Tuning a nanobody against the GTP-binding protein EngB

The starting design is a 117-residue nanobody that sits across a patch of strands and helices near the C-terminus of its target, a probable GTP-binding protein EngB from the Parcubacteria group. All structures here are computed, and each change in binding reflects how a prediction model rates the variant's interface, so nothing is measured.

Target sequence: MQRNSKPKKKASRKLGLPPRTTKHFKPSTAAGVQVKFSRGINGTDSILLDPKPQIAFVGRSNVGKSSTINAILGAVVARTSSTPGKTQEINFFEVGGKGYFVDLPGYGYARMTDEAKDKIRKHIAWYITSGEAKPKMLVLILDARVGATEHDRELIGLARQEGHPLLIIANKIDKLSGNDRPKVMTKLVEEFPDADIIQFSASKKDNVTLVRKMLFGLLGIK

Starting nanobody, numbered sequentially along the chain rather than by an antibody scheme: EVQLVESGGGLVQTGGSLRLSCTASGSLSNFAYMGWYRQVPGTQYELVAGILGRGVTIYEDSVKGRFTISRDNAKNTLYLQMNSLKPEDTGMYYCAGLTLSSVPLSWGQGTQVTVSS

Folding the sequences together gives this model.
């Protein structure tokens, strides 16, 4: 993997490269890992008794949550919604027979009615706070250019209150200049010292392989 | 820019132990993630163990129970304790980290681990 345009380095590197990785552990697709839709739920369901670990994904509409899930899995299983409110279920995707990626509905979509927005927020809060779901990691996706919204902060607070491990993915990092990236990331780390935060780009594949390996490891997948 | 320098490799017999160290030129708090990777020549790099800034750890299945990743923020050093070593653990071991300012991992130059039968 990795690129990297540098004549000033070494000549004598016996191994080369990481260039840069990004990388890139070799063919980093999830080819060979079976992913299938299991079911959508609207509340208490027998799937919550399944001992397989869950990794749950949450984020405001338009932050690239579906694209992030799909990039990590290397398969198109989560759909990017163009219709507000249509995806209100909590969707379980079984990964490699070992665990679930759980796609929570997007929140904060401006063209929804207030009633629909409230239903989605309550549904997400139920998953996080009910005690019936026990995710190994709650993954909050945000747009690095925007930072955390008030709804994002509310969800982070609920996750902290309930003791769920939290990873924040600062997506669309490719849309920031090299000078702006550290400023944005430092601000996020200062704002959320209790969370792990990774810069990411689903579209450019920045750190996709790193995050895939982390999350698959939590599910017990090679 | 951040430099990572590994040490602690060497020759060891099957069943033995080694501890690898990776010293960073700056604070470990600047890393969102650090990890140990290994490569047998002619093969691809593989993750051995990783640690997130808040201490969540990840291990490759073949090393679970034998290897332990840890960090000492006061010494700016990441460690890999390797116990019950096997010949298939032989390879060049690299420290890598993801800083707040970088998109690709920063890599050290590597330290050789050789496990004899």
């Amino acid at each position: 993997m990795q690129r990297n345009s540098k004549p000033k380095k070494k000549a004598s590197r016996k191994l080369g490269l990481p260039p840069r990785t990004t990388k890139h552990f070799k063919p980093s697709t999830a080819a060979g890992v079976q992913v299938k839709f299991s079911r959508g739920i609207n509340g208490t369901d027998s799937i919550l008794l399944d001992p397989k670990p869950q990794i749950a994904f949450v984020g405001r509409s338009n932050v690239g949550k579906s694209s992030t899930i799909n990039a990590i899995l290397g398969a198109v299983v989560a759909r990017t919604s163009s219709t507000p409110g249509k995806t209100q279920e909590i969707n379980f995707f079984e990964v490699g027979g070992k665990g679930y990626f759980v796609d929570l509905p997007g929140y904060g979509y401006a063209r929804m009615t207030d009633e629909a927005k409230d239903k989605i927020r309550k549904h997400i809060a139920w998953y996080i706070t009910s005690g019936e779901a026990k995710p190994k990691m709650l993954v909050l996706i945000l747009d690095a250019r925007v930072g955390a919204t008030e709804h994002d902060r509310e969800l982070i607070g609920l996750a902290r209150q309930e003791g769920h491990p939290l990873l924040i993915i600062a997506n669309k990092i490719d849309k920031l200049s090299g000078n702006d990236r550290p400023k944005v990331m430092t601000k996020l780390v200062e704002e959320f010292p209790d969370a792990d935060i990774i810069q990411f780009s689903a579209s450019k594949k920045d750190n996709v392989t790193l995050v895939r390996k982390m999350l698959f490891g939590l599910l017990g997948i090679k | 820019e951040v430099q990572l320098v590994e040490s602690g490799g060497g020759l060891v017999q099957t069943g033995g132990s080694l501890r690898l160290s990776c010293t960073a030129s700056g604070s470990l708090s600047n890393f969102a993630y650090m990890g140990w990777y290994r490569q047998v020549p002619g093969t691809q790099y593989e993750l051995v163990a990783g640690i997130l800034g808040r201490g969540v750890t990840i291990y490759e299945d073949s090393v679970k129970g034998r290897f332990t990743i840890s960090r000492d923020n006061a010494k700016n050093t990441l460690y890999l304790q390797m116990n019950s070593l096997k010949p298939e653990d032989t390879g060049m071991y690299y420290c890598a980290g993801l800083t707040l300012s970088s998109v690709p991992l920063s890599w050290g130059q590597g330290t050789q681990v050789t496990v004899s039968s």

The nanobody's CDR2 backbone hydrogen-bonds to target Asp196, with Arg54 forming a salt bridge to target Asp194. CDR3 makes backbone hydrogen bonds to target Gln199 and Asn207. Tyr33 of CDR1 and Leu52 and Ile58 of CDR2 gather around Met214 on a target helix, while framework residues meet the target's N-terminal stretch. Each design below is built on, and compared with, the best one so far, which I call the template.

1. L98F scores far below the template. Leu98 in CDR3 rests against target Ile198, Gln199 and Asn207, and with Phe there the model cannot place the nanobody reliably. Both residues are hydrophobic, so the likely problem is shape: a wide, rigid ring may not fit where leucine does.

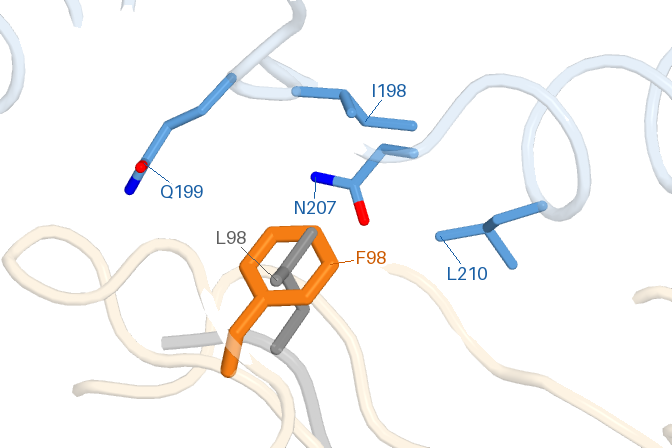
The L98F site with target Ile198, Gln199, Asn207 and Leu210, showing the old side chain in gray, the new one in orange and target residues in blue. Here and below, any dashes link polar atoms that lie close in one sampled model; the text follows the consensus of the predictions, so the two can differ.

2. L52I/G53S comes in below the template. In CDR2, Ile52 touches the same target residues as Leu did, Asp196 and Met214, and Ser53 hydrogen-bonds to Asp196, as the glycine backbone did. The contacts offer little explanation, and this design cannot tell us which swap is responsible.

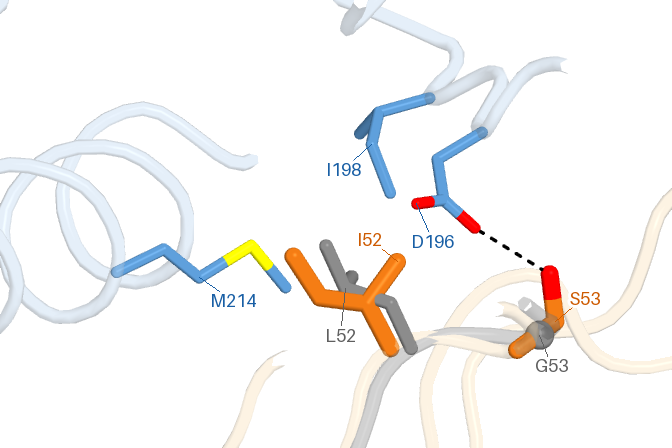
L52I/G53S beside target Asp196, Ile198 and Met214.

3. T99L scores above the template and takes its place. This CDR3 position hydrogen-bonds to target Gln199 through its backbone both before and after the swap. The pose shifts, and framework Leu47 loses touch with target Lys213. With no new contact to explain the gain, an indirect effect on the loop's shape is one possibility.

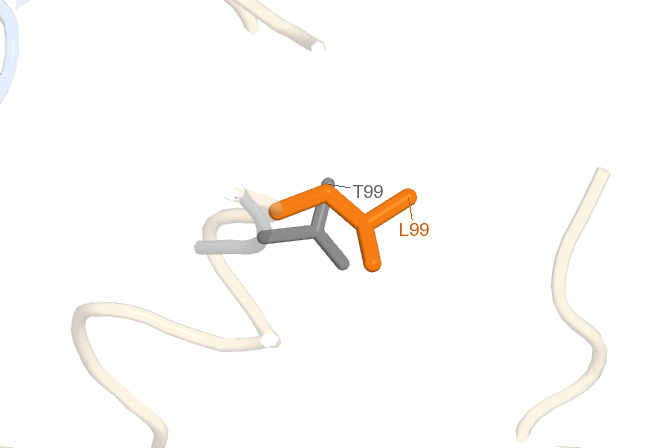
T99L, with no target residue near enough to be drawn.

4. With I58V, the design scores above the template, so Val58 is kept along with Leu99. This CDR2 position still touches target Met214 and now also meets Gly217. As the pose adjusts, the nanobody's Leu47 regains target Lys213, Val56 reaches target Leu218, and Leu98 trades target Ile198 for Leu210. Removing one carbon plausibly lets the nanobody settle closer to the helix.

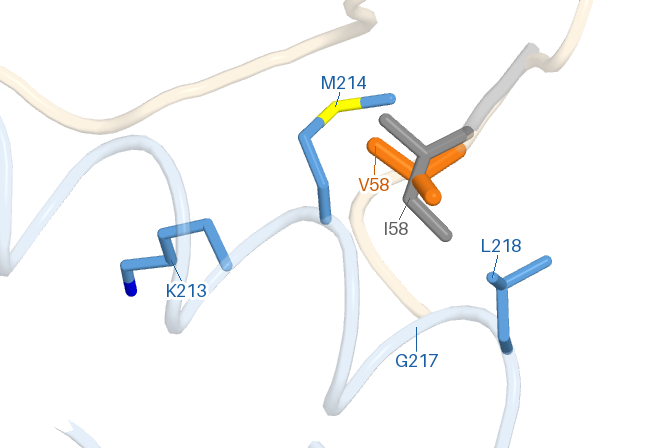
I58V alongside target Lys213, Met214, Gly217 and Leu218.

5. A32S scores level with the template and is not kept. Ala and Ser at this CDR1 position both only graze target Ile197, Ile198 and Gln199, and the added hydroxyl finds no evident partner. A shift in pose takes the nanobody's Leu98 off target Leu210 at no apparent cost.

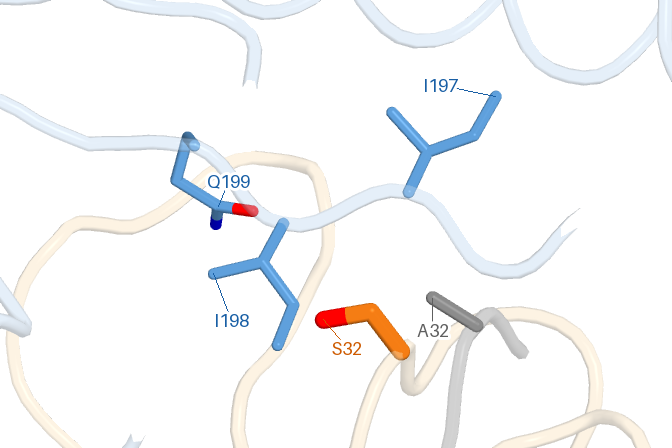
A32S near target Ile197, Ile198 and Gln199.

6. L98R falls far below the template. Leu98 now lies against target Gln199, Asn207 and Leu210, and the Arg variant has no dependable placement. A long, charged side chain is probably hard to accommodate in this partly hydrophobic spot.

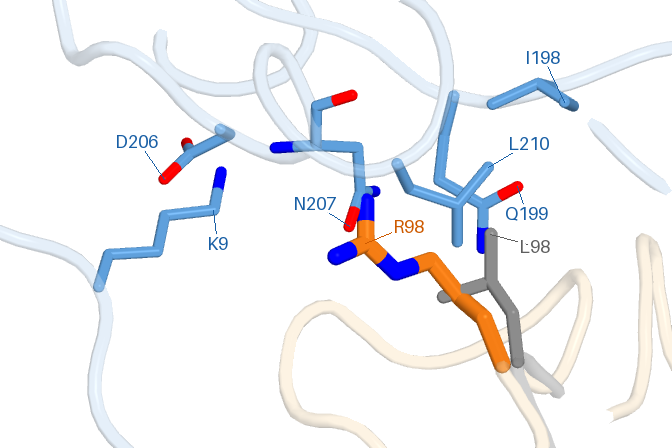
L98R laid onto the earlier design's pose, with target Gln199, Asp206, Asn207 and Leu210 among the residues drawn.

7. L98S also scores far below the template. Again the model finds no convincing complex. Serine is presumably too small and polar to replace leucine's contacts with target Gln199, Asn207 and Leu210. Taken with Phe and Arg, this suggests that position 98 needs both leucine's size and its hydrophobic character.

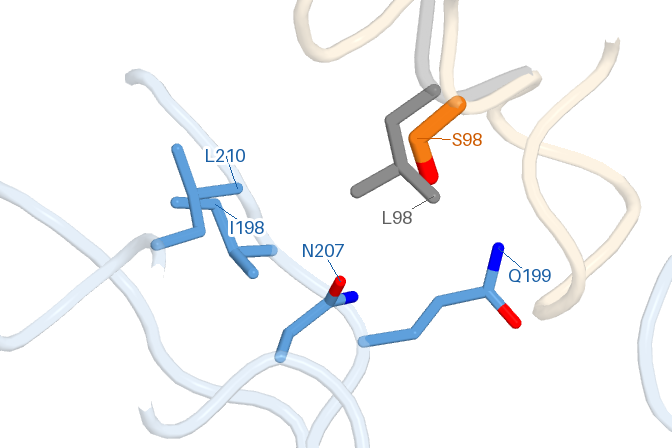
L98S among target Ile198, Gln199, Asn207 and Leu210.

8. L105F lands far below the template. Leu105 in CDR3 only brushes target Asn4 and Leu210, whereas Phe presses against target Gly16 and Leu210. The pose shifts, bringing the nanobody's Trp107 onto target Leu17 and Pro18, but Val56 loses target Leu218 and Leu98 loses target Leu210. The ring may act as a wedge, gaining contact near the N-terminus while disturbing the fit along the helix.

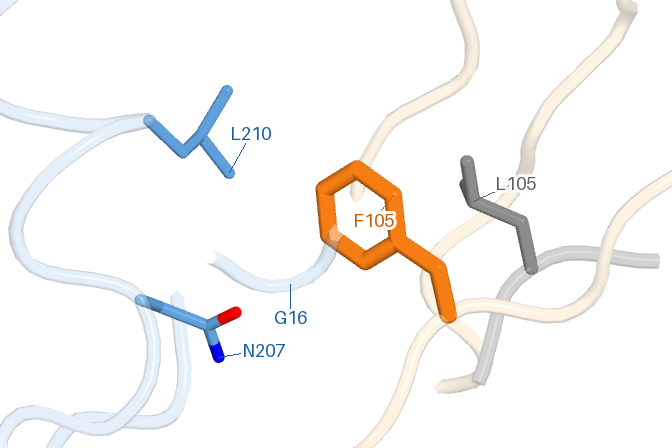
L105F with target Gly16, Asn207 and Leu210.

9. G53A scores above the template and is carried forward. The backbone hydrogen bond from this CDR2 position to target Asp196 remains, and the pose shifts without any new contact. Alanine is less flexible than glycine, so it may steady the loop in a shape suited to that bond. The earlier Ser here came paired with L52I, so it gives no clean comparison.

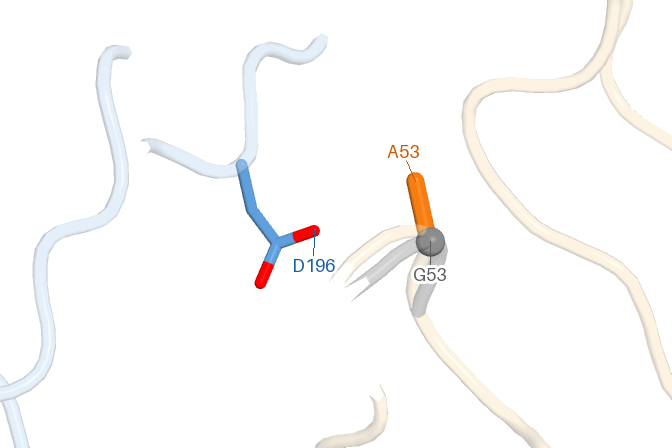
G53A next to target Asp196.

10. G50F drops the design far below the template. Gly50 in CDR2 makes only glancing contact with target Met214, while Phe leans on both Lys213 and Met214. In the shifted pose, the nanobody's Tyr33 loses target Met214, and Val56 loses target Met137 and Leu218. The ring seems to take up room that its neighbors need to reach the target.

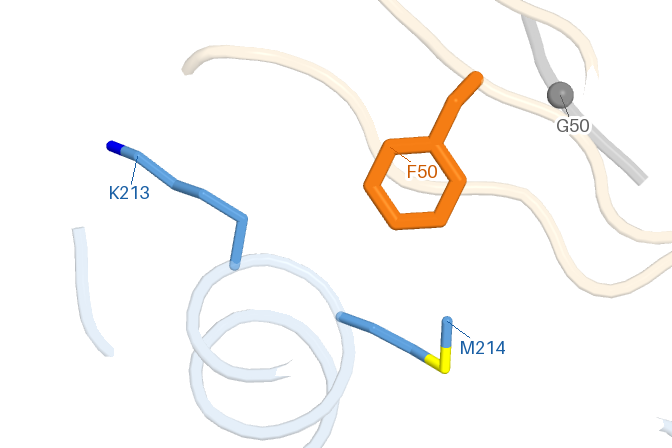
G50F beside target Lys213 and Met214.

11. G50I likewise scores far below the template. The nanobody adopts a different pose, in which Ile50 has no consistent contact with the target. Since an aromatic and a branched side chain both fare badly, glycine's value probably lies in leaving space over target Met214.

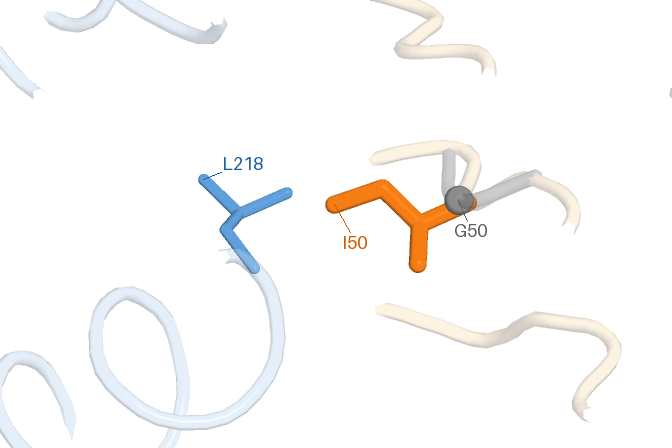
G50I, with the old binder laid onto the new pose and target Leu218 drawn.

12. Y33P scores far below the template. Tyr33 in CDR1 covers target Leu210 and Met214, and the Pro variant cannot be placed with confidence. Proline removes the aromatic surface, gives up a backbone NH and constrains the chain, so either lost packing or a distorted loop could be responsible.

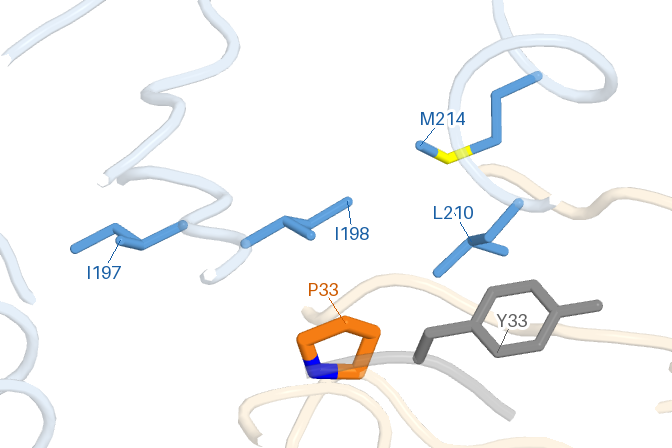
Y33P with target Ile197, Ile198, Leu210 and Met214.

13. V56T/L100Y scores above the template, and both swaps are kept. The pose shifts, and in CDR2, Thr56 retains valine's contact with target Leu218 but gives up Met137. In CDR3, Tyr100 keeps leucine's contacts with target Met185 and Val189, extends to Ile197 and adds a backbone hydrogen bond to Gln199. A broad ring is chemically well suited to that hydrophobic patch, but neither swap is tested alone, so the gain belongs to the pair.

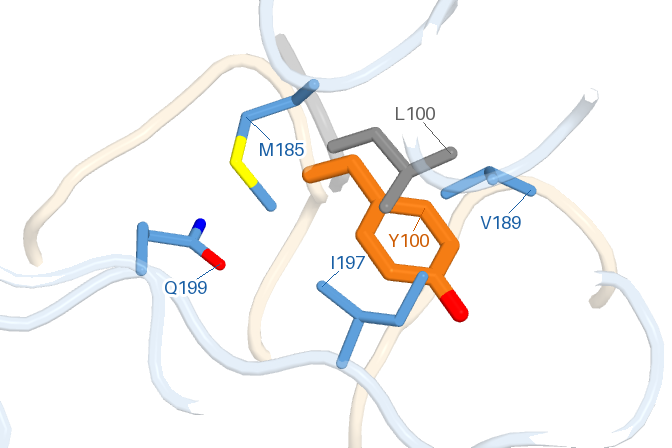
The L100Y site with target Met185, Val189, Ile197 and Gln199.

14. L52I, this time alone, scores far below the template. Ile still touches target Asp196 and Met214, but the pose moves: the nanobody's Thr56 loses target Leu218, Val58 loses target Gly217, and Trp107 loses target Phe25. Isoleucine branches closer to the backbone than leucine, which may change how CDR2 seats. It could also have contributed to the drop in design 2, though that template was different.

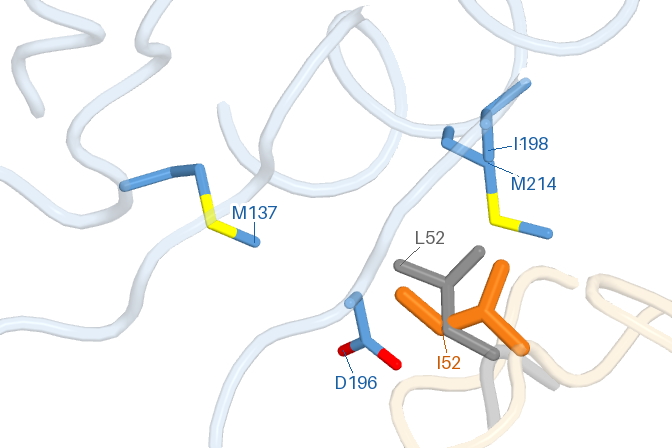
L52I among target Met137, Asp196, Ile198 and Met214.

15. L52K/S102W ends up far below the template. The nanobody takes a different pose, where Lys52 has no stable target contact in place of leucine's with Asp196 and Met214. In CDR3, Ser102's backbone hydrogen bond to target Gln199 is gone, and Trp102 lies against target Pro18 instead. A charge at a hydrophobic contact or a bulky ring in the loop could each be disruptive, and this design does not separate them.

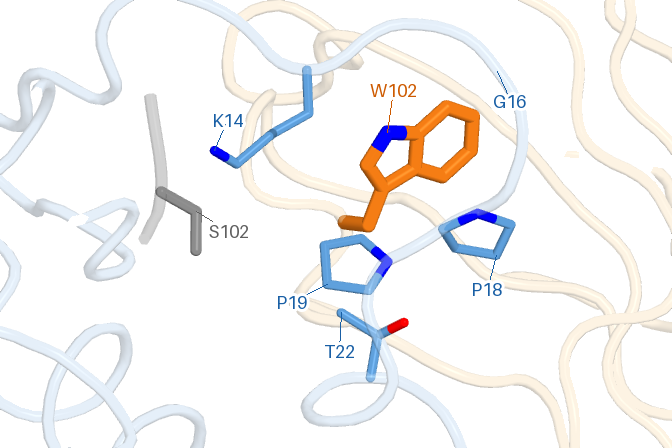
The S102W site, with the old binder laid onto the new pose and target Lys14, Gly16, Pro18, Pro19 and Thr22 drawn.

16. R54N scores far below the template. Arg54 in CDR2 stretches along target Asp194, Ala195 and Asp196, hydrogen-bonding to the backbone of target Pro193 and, through its own backbone, to Asp196. With Asn, no reliable complex emerges. The shorter, neutral side chain probably lacks both the reach and the positive charge that suit this acidic stretch.

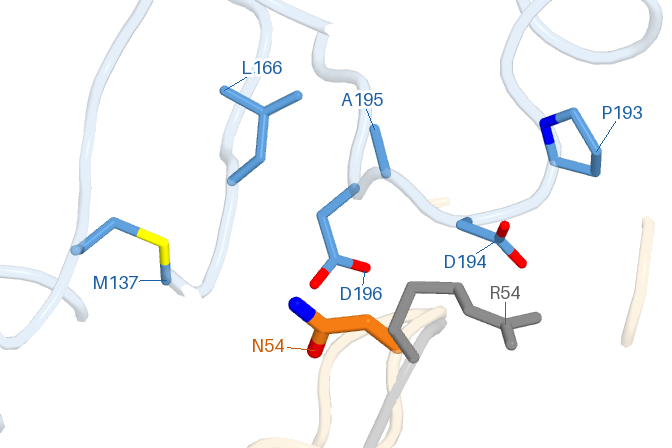
R54N laid onto the earlier design's pose, with target Pro193, Asp194, Ala195 and Asp196 among the residues drawn.

17. L52Y scores on a par with the template, so Leu52 stays. Tyr gives up target Asp196, keeps Met214, reaches Ile198 and Leu210, and hydrogen-bonds to the Leu210 backbone. In the shifted pose, framework Gln44 meets target His24 and Phe25, and Tyr45 forms a backbone hydrogen bond with target His24. However, the nanobody's Tyr33 and Val58 lose target Met214, and Thr56 loses target Leu218. Gains and losses appear to cancel, and bulk alone is evidently tolerated at 52.

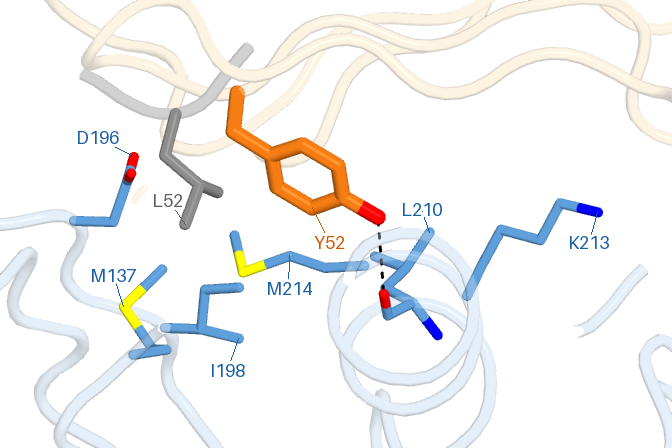
L52Y surrounded by target Met137, Asp196, Ile198, Leu210, Lys213 and Met214.

The best design overall is number 13, which carries G53A/V56T/I58V/T99L/L100Y. It scores far above the starting nanobody, and its predicted interface is confident.

Final sequence: EVQLVESGGGLVQTGGSLRLSCTASGSLSNFAYMGWYRQVPGTQYELVAGILARGTTVYEDSVKGRFTISRDNAKNTLYLQMNSLKPEDTGMYYCAGLLYSSVPLSWGQGTQVTVSS

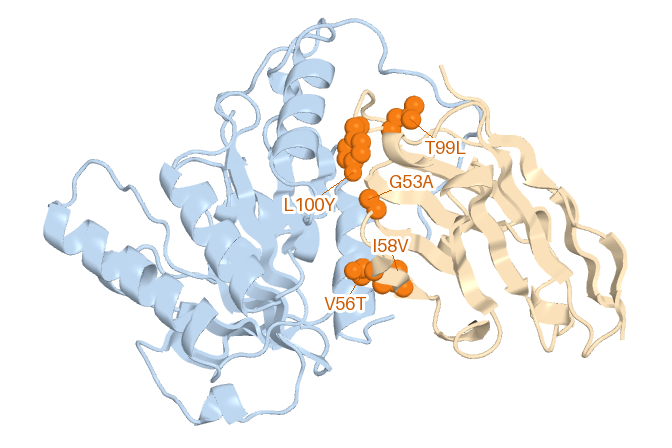
The whole final complex, with the target in pale blue, the nanobody in pale orange and the side chains that differ from the start as orange spheres.

For this target, the predictions favor a close hydrophobic fit along the helix running from Leu210 to Leu218. On the nanobody, that means Tyr33 over target Leu210 and Met214, leucine at 98, and the compact Val at 58, with Gly50 leaving room. Position 52 takes Leu or Tyr about equally well.

Along the neighboring target strand, they favor backbone hydrogen bonds from nanobody positions 53 and 54 to Asp196, and from 99, 100 and 102 to Gln199. Ala at 53, the long, positive Arg at 54 and Leu at 99 are the preferred side chains among those tried. Tyr100 against target Met185, Val189 and Ile197 is favored too, though only tested together with Thr56.

The predictions argue against bulk at 50, Phe at 105, Ile at 52, Pro at 33, Asn at 54, the L52K/S102W pair, and aromatic, charged or small polar replacements at 98. New contacts deserve caution when they displace existing ones along the target helix.